The target is a DUF1499 domain-containing protein from Acetobacteraceae.

Target sequence: MLARRDVLRRGMPVLVALGGGIGLGACRAQPIYQSTGAQFPGRGNLAEREAQIRRAAASQGGWHLQSIRPGLLRGTNTWRSHQMTVDIAFDVRGFSITYVNSVNLDYSGGQIHSAYNDRVRALESAILRGA

Starting nanobody, numbered sequentially along the chain: QVQLVESGGALVQPGGSLRLSCAASGFTFRFFNMRWYRQAPGKEREWVAGIEGLEGETSYEDSVKGRFTISRDDARNTVYLQMNSLKPEDTAVYYCAAASAGYDPSSDIPLYWGQGTQVTVSS

Computed backbone of the complex, before any changes:
Amino acid sequence: MLARRDVLRRGMPVLVALGGGIGLGACRAQPIYQSTGAQFPGRGNLAEREAQIRRAAASQGGWHLQSIRPGLLRGTNTWRSHQMTVDIAFDVRGFSITYVNSVNLDYSGGQIHSAYNDRVRALESAILRGA
Amino acid sequence: QVQLVESGGALVQPGGSLRLSCAASGFTFRFFNMRWYRQAPGKEREWVAGIEGLEGETSYEDSVKGRFTISRDDARNTVYLQMNSLKPEDTAVYYCAAASAGYDPSSDIPLYWGQGTQVTVSS
């Protein structure tokens, strides 16, 4: 497969200097959080793990999860003018939640609006509690 | 902290072979698609090959297909690029990259990058 976009050089993002007294949204950028090392407690087969993830997402509200293939869910969460899309990869032992795309969350140069990180962390914690 | 560390770059004659390695740490390796990119002097970085996490499906840029083979060892958190029948146009810095498991291989925004290893193919 030829990936035309793979020939483009990833530019270093330039952080915008933030002045004092700027409105609420100007200082919310944070390093993007990736859930890359989570392990399910206890035992479970793959179907049980998917069910755990779906229940956790349902408990958080706003999530729509689409199965891409066994062990891979794509989640979209929309609120007000914002949207986030993540991939949730999992097997019987563990899972990851990683960034795919976003709308109006100021993603740039590895930084993102804190609301993205809050939702990823909340989903991660909900999955771990439901195991 | 995520780290990707490439090794194995060398000077070789045309027609020769090299095997590159990329050791990964700081993330659950089996869930990530691993990719090799290269950047020749004065050129933009370009995708070379990819291997999916979990299922292991591979893909290659046309100019390396049949000559290069990507593979992974999830037990050792390592991805490899076997390069055969090397040509002078393969001269570049080769970079290892990690992307989310669900990214289309045609999407080119890796989450993490290595520092690169130099491959030089000279007559």
């Amino acid at each position: 497969m030829l990936a035309r976009r793979d020939v483009l050089r990833r530019g270093m993002p330039v952080l915008v200097a933030l002045g004092g007294g700027i409105g609420l949204g100007a200082c919310r950028a944070q390093p993007i959080y990736q859930s890359t090392g989570a392990q399910f407690p206890g035992r479970g087969n793959l179907a049980e793990r998917e069910a755990q993830i779906r229940r956790a997402a349902a408990s958080q509200g706003g999530w729509h999860l689409q199965s891409i293939r066994p062990g891979l869910l794509r989640g979209t969460n929309t609120w007000r003018s914002h949207q986030m899309t993540v991939d949730i990869a999992f097997d019987v032992r563990g899972f990851s939640i990683t960034y795919v795309n976003s709308v109006n969350l100021d993603y740039s140069g590895g930084q993102i609006h804190s609301a993205y990180n809050d939702r990823v962390r909340a989903l991660e914690s909900a999955i771990l509690r439901g195991a | 902290q995520v780290q990707l560390v490439e090794s194995g770059g060398a000077l070789v004659q045309p027609g020769g072979s090299l095997r590159l390695s990329c050791a990964a740490s700081g993330f659950t390796f089996r869930f990530f698609n691993m990719r090799w990119y290269r950047q020749a002097p004065g050129k933009e970085r370009e995708w070379v090959a990819g291997i999916e996490g979990l299922e292991g499906e591979t893909s290659y840029e046309d100019s390396v297909k049949g000559r290069f083979t990507i593979s992974r060892d999830d037990a050792r958190n390592t991805v490899y690029l076997q390069m055969n029948s090397l040509k002078p146009e393969d001269t570049a810095v080769y970079y290892c990259a990690a992307a989310s498991a669900g990214y289309d291989p045609s999407s080119d925004i890796p989450l993490y990058w290595g520092q690169g290893t130099q491959v030089t193919v000279s007559s």

All structures and outcomes here reflect a computational model's view of the interface, and none was measured in a laboratory.

## Candidate 1: I109D/P110Y

With I109D/P110Y in CDR3, predicted affinity was far lower than for the starting design, which remained the running best. Neither Ile109 nor Pro110 had made steady contact with the target, yet the variant could not be placed reliably. Lost contacts do not explain this, though the new charge or the replacement of proline by a bulky ring may have disturbed the loop.

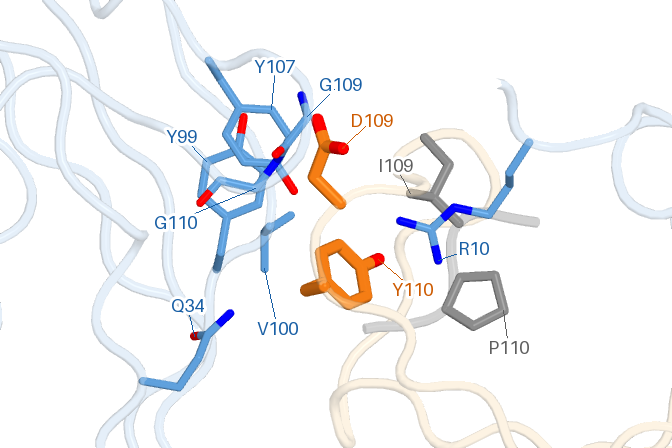
I109D/P110Y is laid onto the earlier pose near target Gln34, Tyr99 and Val100, with old side chains gray, new ones orange and target residues blue. The close-ups each come from a single predicted structure, whose polar contacts are dashed; only those that persist from model to model count as bonds in the text.

## Candidate 2: F32Y/E55D

Pairing F32Y in CDR1 with E55D in CDR2 reduced predicted binding. Phe32 had rested against target Thr36 and Thr98, whereas Tyr32 kept only Thr98. Glu55 had formed a salt bridge with target Arg69, which the shorter Asp55 only grazed. The nanobody also shifted, and its Ser100 lost a hydrogen bond to target Asp87. Either substitution could have been responsible.

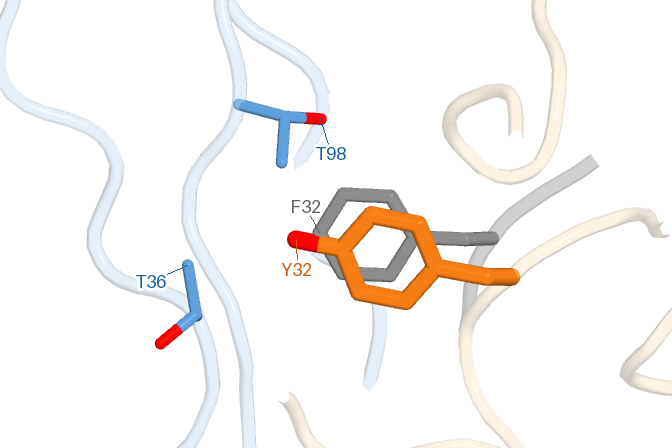
F32Y is shown beside target Thr36 and Thr98.

## Candidate 3: F32T

On its own, F32T was predicted to diminish binding greatly. The phenyl ring had packed against target Thr36 and Thr98, and with threonine in its place no dependable binding mode emerged. Threonines on a target offer methyl groups for nonpolar packing, and a short, partly polar side chain probably could not cover them as the ring had.

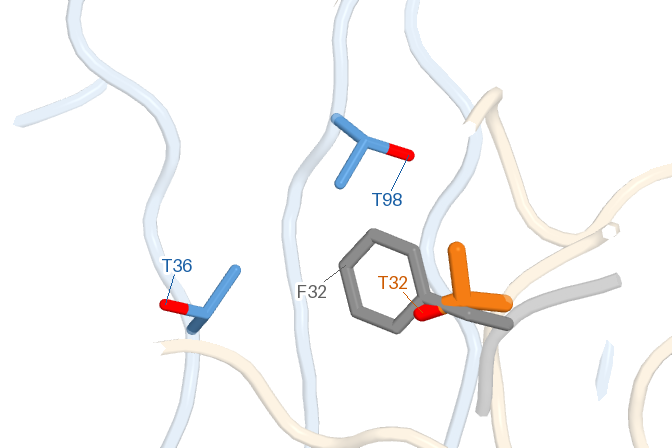
F32T appears with target Thr36 and Thr98.

## Candidate 4: S100R

Predicted affinity decreased with S100R in CDR3. Ser100 had hydrogen bonded to target Asp87. In a shifted pose, Arg100 formed a salt bridge with that aspartate and packed against target Val100, but it also approached the positive charge of target Arg74. Repulsion and extra bulk may have outweighed the new ion pair.

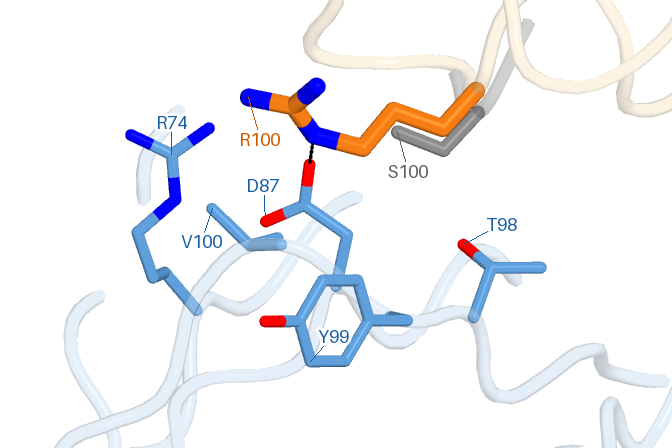
S100R is shown among target Arg74, Asp87, Thr98 and Val100.

## Candidate 5: S107D

The CDR3 substitution S107D lowered predicted affinity. Ser107 had no consistent partner on the target, and Asp107 merely brushed target Arg4 as the pose moved. An opposite charge nearby thus yielded no salt bridge, and the contacts give no clear reason for the decline.

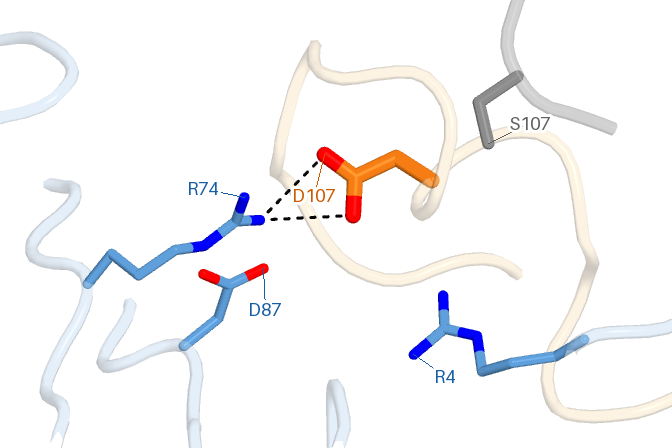
S107D is shown with the old binder laid onto the new pose, near target Arg4, Arg74 and Asp87.

## Candidate 6: F31Y/E52R

Predicted binding improved with F31Y/E52R, in CDR1 and CDR2, and this candidate replaced the starting design as the running best. Phe31 had lain against target Ala89, Phe90, Asp91, Gly94, Phe95 and Ser96. Tyr31 kept that packing, reached target Gly37, and added hydrogen bonds to Asp91 and the Gly94 backbone. Tyrosine suits such a site, where a surface for the ring lies beside polar partners for a hydroxyl.

Arg52 gave up the salt bridge from Glu52 to target Arg69 and packed against that arginine despite their like charges, as the flat ends of arginines sometimes do. The pose shifted, and binder Ser100 gained a hydrogen bond to target Thr98. Tyr31 offers the simpler explanation, but neither substitution was tested alone.

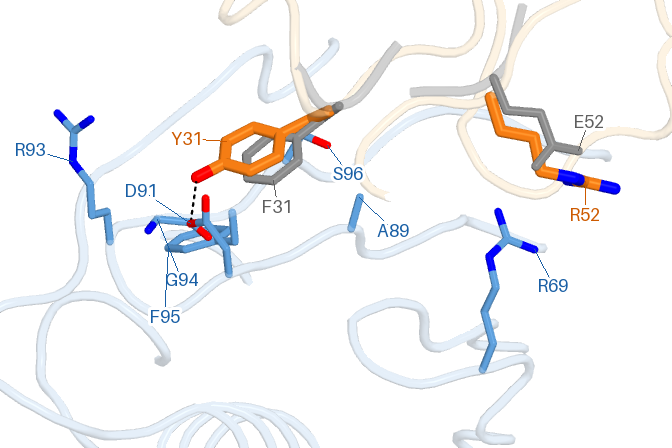
F31Y/E52R is shown with target Arg69, Ala89, Asp91, Gly94 and Ser96.

## Candidate 7: E57S

E57S in CDR2 left predicted binding essentially unchanged and was not carried forward. Neither glutamate nor serine engaged the target steadily, which suggests that this charge mattered little.

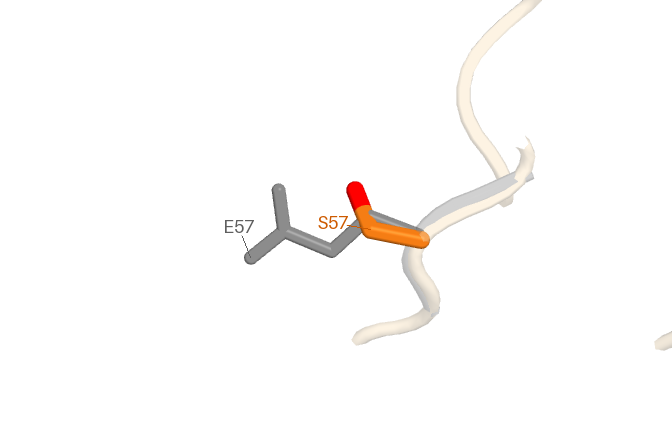
E57S is shown with the old binder laid onto the new pose and no target residue close enough to draw.

## Candidate 8: Y31F/S100P

For Y31F/S100P, predicted affinity was lower than for the running best. Phe31 lost the hydrogen bonds to target Asp91 and Gly94, along with packing against Gly37 and Ser96. Pro100 touched target Thr98 but lacked serine's hydrogen bonds to it and to Asp87.

As the nanobody moved, its Phe27, Phe32 and Arg52 lost their packing against target Thr36, Thr98 and Arg69, respectively, although its Tyr103 gained a hydrogen bond to the target Tyr99 backbone. Both missing hydroxyls may have mattered, as may proline's constraint on the loop.

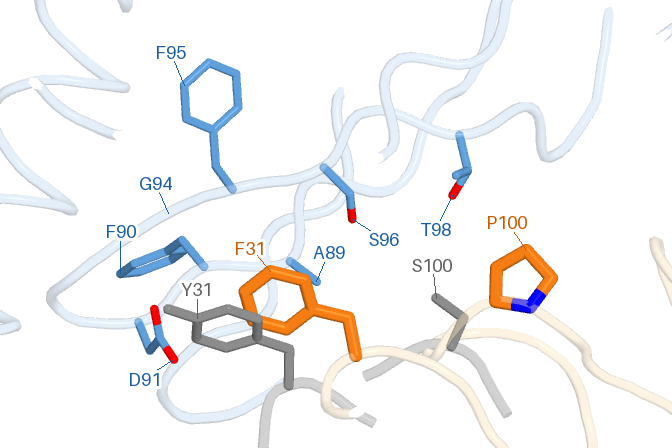
Y31F/S100P appears beside target Asp91, Gly94, Ser96 and Thr98.

## Candidate 9: S100F

Predicted affinity decreased sharply with S100F. Serine had hydrogen bonded to target Asp87 and Thr98, while the phenylalanine variant had no convincing placement. Taken with the arginine and proline variants, this suggests that the site favors a small side chain able to hydrogen bond.

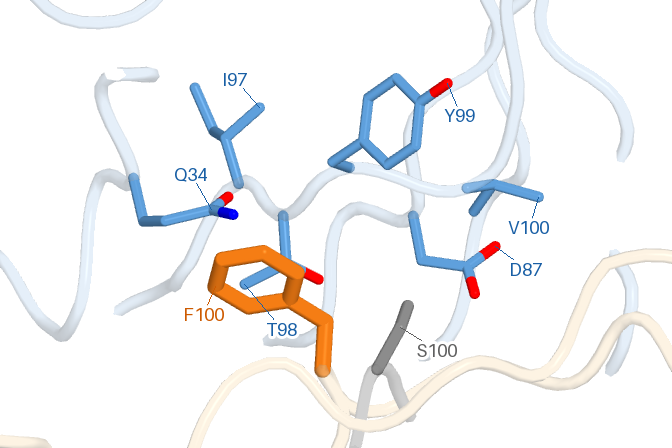
S100F is laid onto the earlier pose among target Asp87, Thr98, Tyr99 and Val100.

## Candidate 10: P105L

P105L in CDR3 was predicted to diminish binding. Neither residue made lasting contact with the target, and binder Tyr31 even gained a hydrogen bond to the target Phe95 backbone. The contacts leave the result unexplained, though proline may have helped hold the loop in shape.

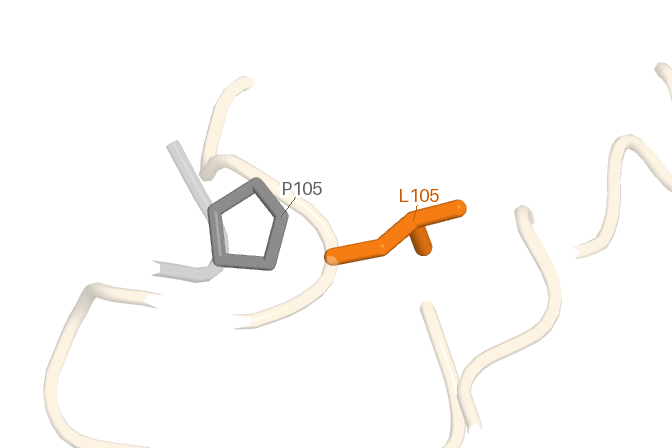
P105L is shown with no target residue near enough to draw.

## Candidate 11: A101Y/L111H

The CDR3 pair A101Y/L111H reduced predicted binding severely. The Ala101 backbone had hydrogen bonded to target Arg69, and Leu111 had packed against target Gln34 and Thr98. The variant gave no trustworthy complex. Tyrosine may have crowded a close backbone approach, or the more polar histidine may have replaced leucine poorly, but the effects cannot be separated.

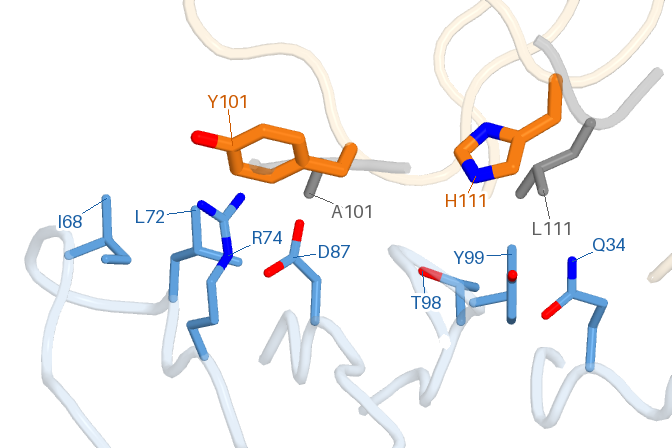
A101Y/L111H is shown with target Gln34, Arg74, Asp87 and Thr98.

## Candidate 12: F29L

F29L in CDR1 increased predicted affinity and was carried into the running best. Neither Phe29 nor Leu29 held a steady contact with the target, but their neighbors adjusted. The backbones of binder Gly26 and Tyr31 gained hydrogen bonds to target Thr36 and Ser96, respectively, and binder Phe32 extended its packing to Ser96. Binder Thr28 lost a hydrogen bond to the Thr36 backbone while keeping its main-chain pairing with that residue. The benefit was probably indirect, with the smaller leucine letting CDR1 settle differently.

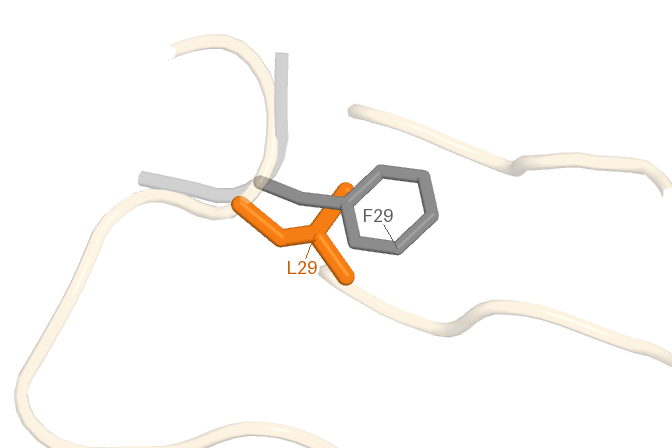
F29L is shown without target residues, none being close enough to draw.

## Candidate 13: T28N/R52D

Predicted binding was reduced by T28N/R52D, in CDR1 and CDR2. Asn28 preserved the main-chain hydrogen bond with target Thr36. Arg52 had sat beside target Arg69, but Asp52 found no stable partner despite its complementary charge, perhaps because it was too short. In the altered pose, binder Leu54 packed against target Asp91, and binder Phe32 lost contact with target Ser96. The decline cannot be assigned to either substitution alone.

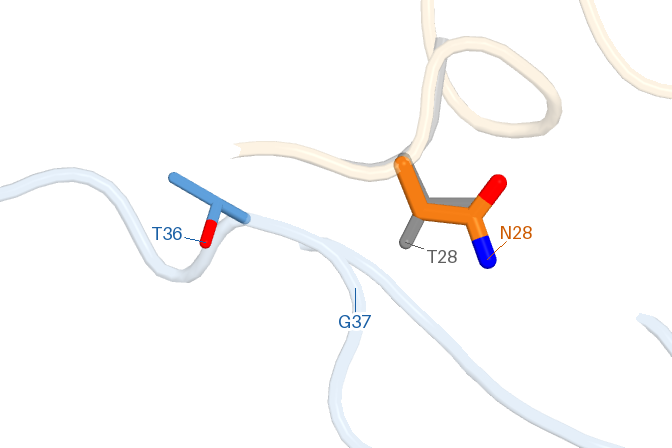
T28N appears beside target Thr36 and Gly37.

## Candidate 14: P110A/Y112W

P110A/Y112W in CDR3 was predicted to boost binding, and both substitutions joined the running best. Tyr112 had only skimmed target Gln34 and Thr36, whereas Trp112 packed against both. Position 110 had no steady target contact before or after, and the backbone of binder Tyr31 lost its hydrogen bond to target Ser96. The broader indole ring plausibly accounts for the gain, although Ala110 may have helped by relaxing the loop.

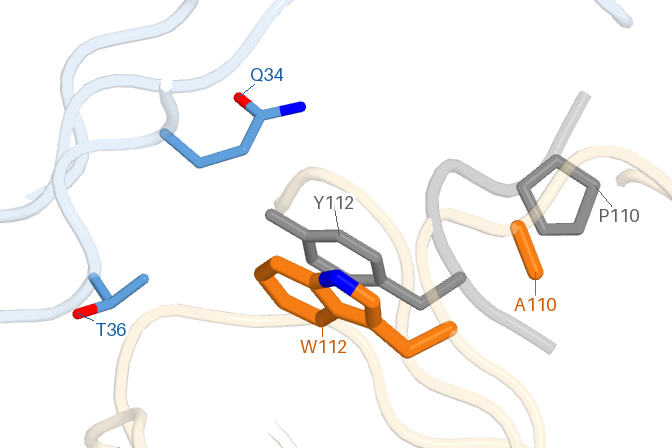
P110A/Y112W is shown with target Gln34 and Thr36.

## Candidate 15: E55R/Y103M

With E55R/Y103M, in CDR2 and CDR3, predicted affinity was much lower, and the running best stood. Glu55 had formed a salt bridge with target Arg69, while Tyr103 had packed against target Val100 and hydrogen bonded to its backbone. No reliable arrangement was found for the variant. Arg55 would face a like charge and Met103 lacks both ring and hydroxyl, so either could have contributed.

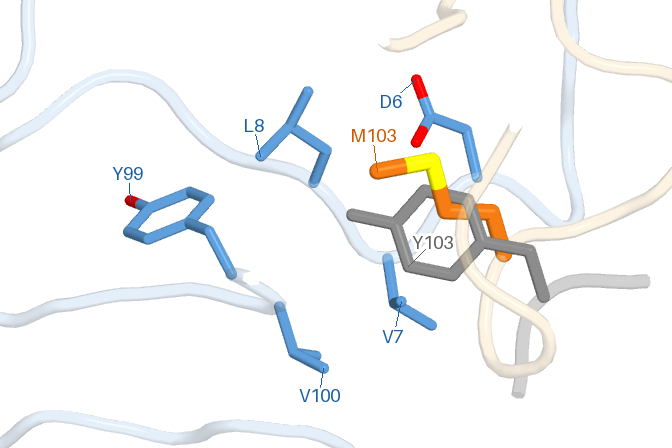
Y103M is laid onto the earlier pose near target Asp6, Tyr99 and Val100.

## What the target wants from a binder

The best design overall was candidate 14, which carried F29L/F31Y/E52R/P110A/Y112W. Its predicted affinity was far higher than that of the starting nanobody, and its interface was modelled with confidence.

Final sequence: QVQLVESGGALVQPGGSLRLSCAASGFTLRYFNMRWYRQAPGKEREWVAGIRGLEGETSYEDSVKGRFTISRDDARNTVYLQMNSLKPEDTAVYYCAAASAGYDPSSDIALWWGQGTQVTVSS

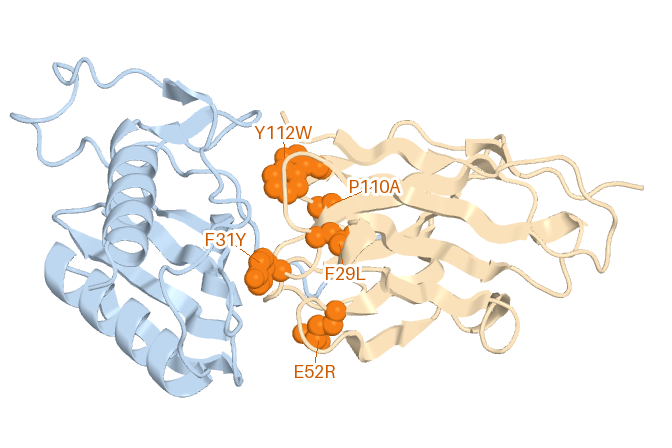
The whole final complex is shown with the target pale blue, the binder pale orange and the side chains that differ from the start as orange spheres.

The predictions favor aromatic packing supported by hydrogen bonds. Binder Tyr31 covers the target around Ala89 to Ser96 and bonds to Asp91 and Gly94, while binder Phe32 spans target Thr36, Ser96 and Thr98. The target's Gln34 to Thr36 loop receives binder Phe27 and Trp112, along with backbone hydrogen bonds from CDR1. In CDR3, the favored arrangement has a small, polar Ser100 bonding to target Asp87 and Thr98, the backbones of Ala101 and Gly102 meeting target Arg69 and Asp87, and Tyr103 and Leu111 resting on target Val100 and Thr98.

The favored salt bridges join binder Arg30 to target Asp91 and binder Glu55 to target Arg69. Arginine is accepted at binder position 52, though its own contribution was never isolated.

The predictions argue most directly against threonine at binder position 32 and bulky residues at 100. Shortening or reversing the acid at 55 also looks unfavorable, on the evidence of paired substitutions only, and adding a complementary charge did not by itself improve predicted binding. Loop residues without steady target contacts deserve care too, since the predictions prefer leucine to phenylalanine at 29 and proline to leucine at 105.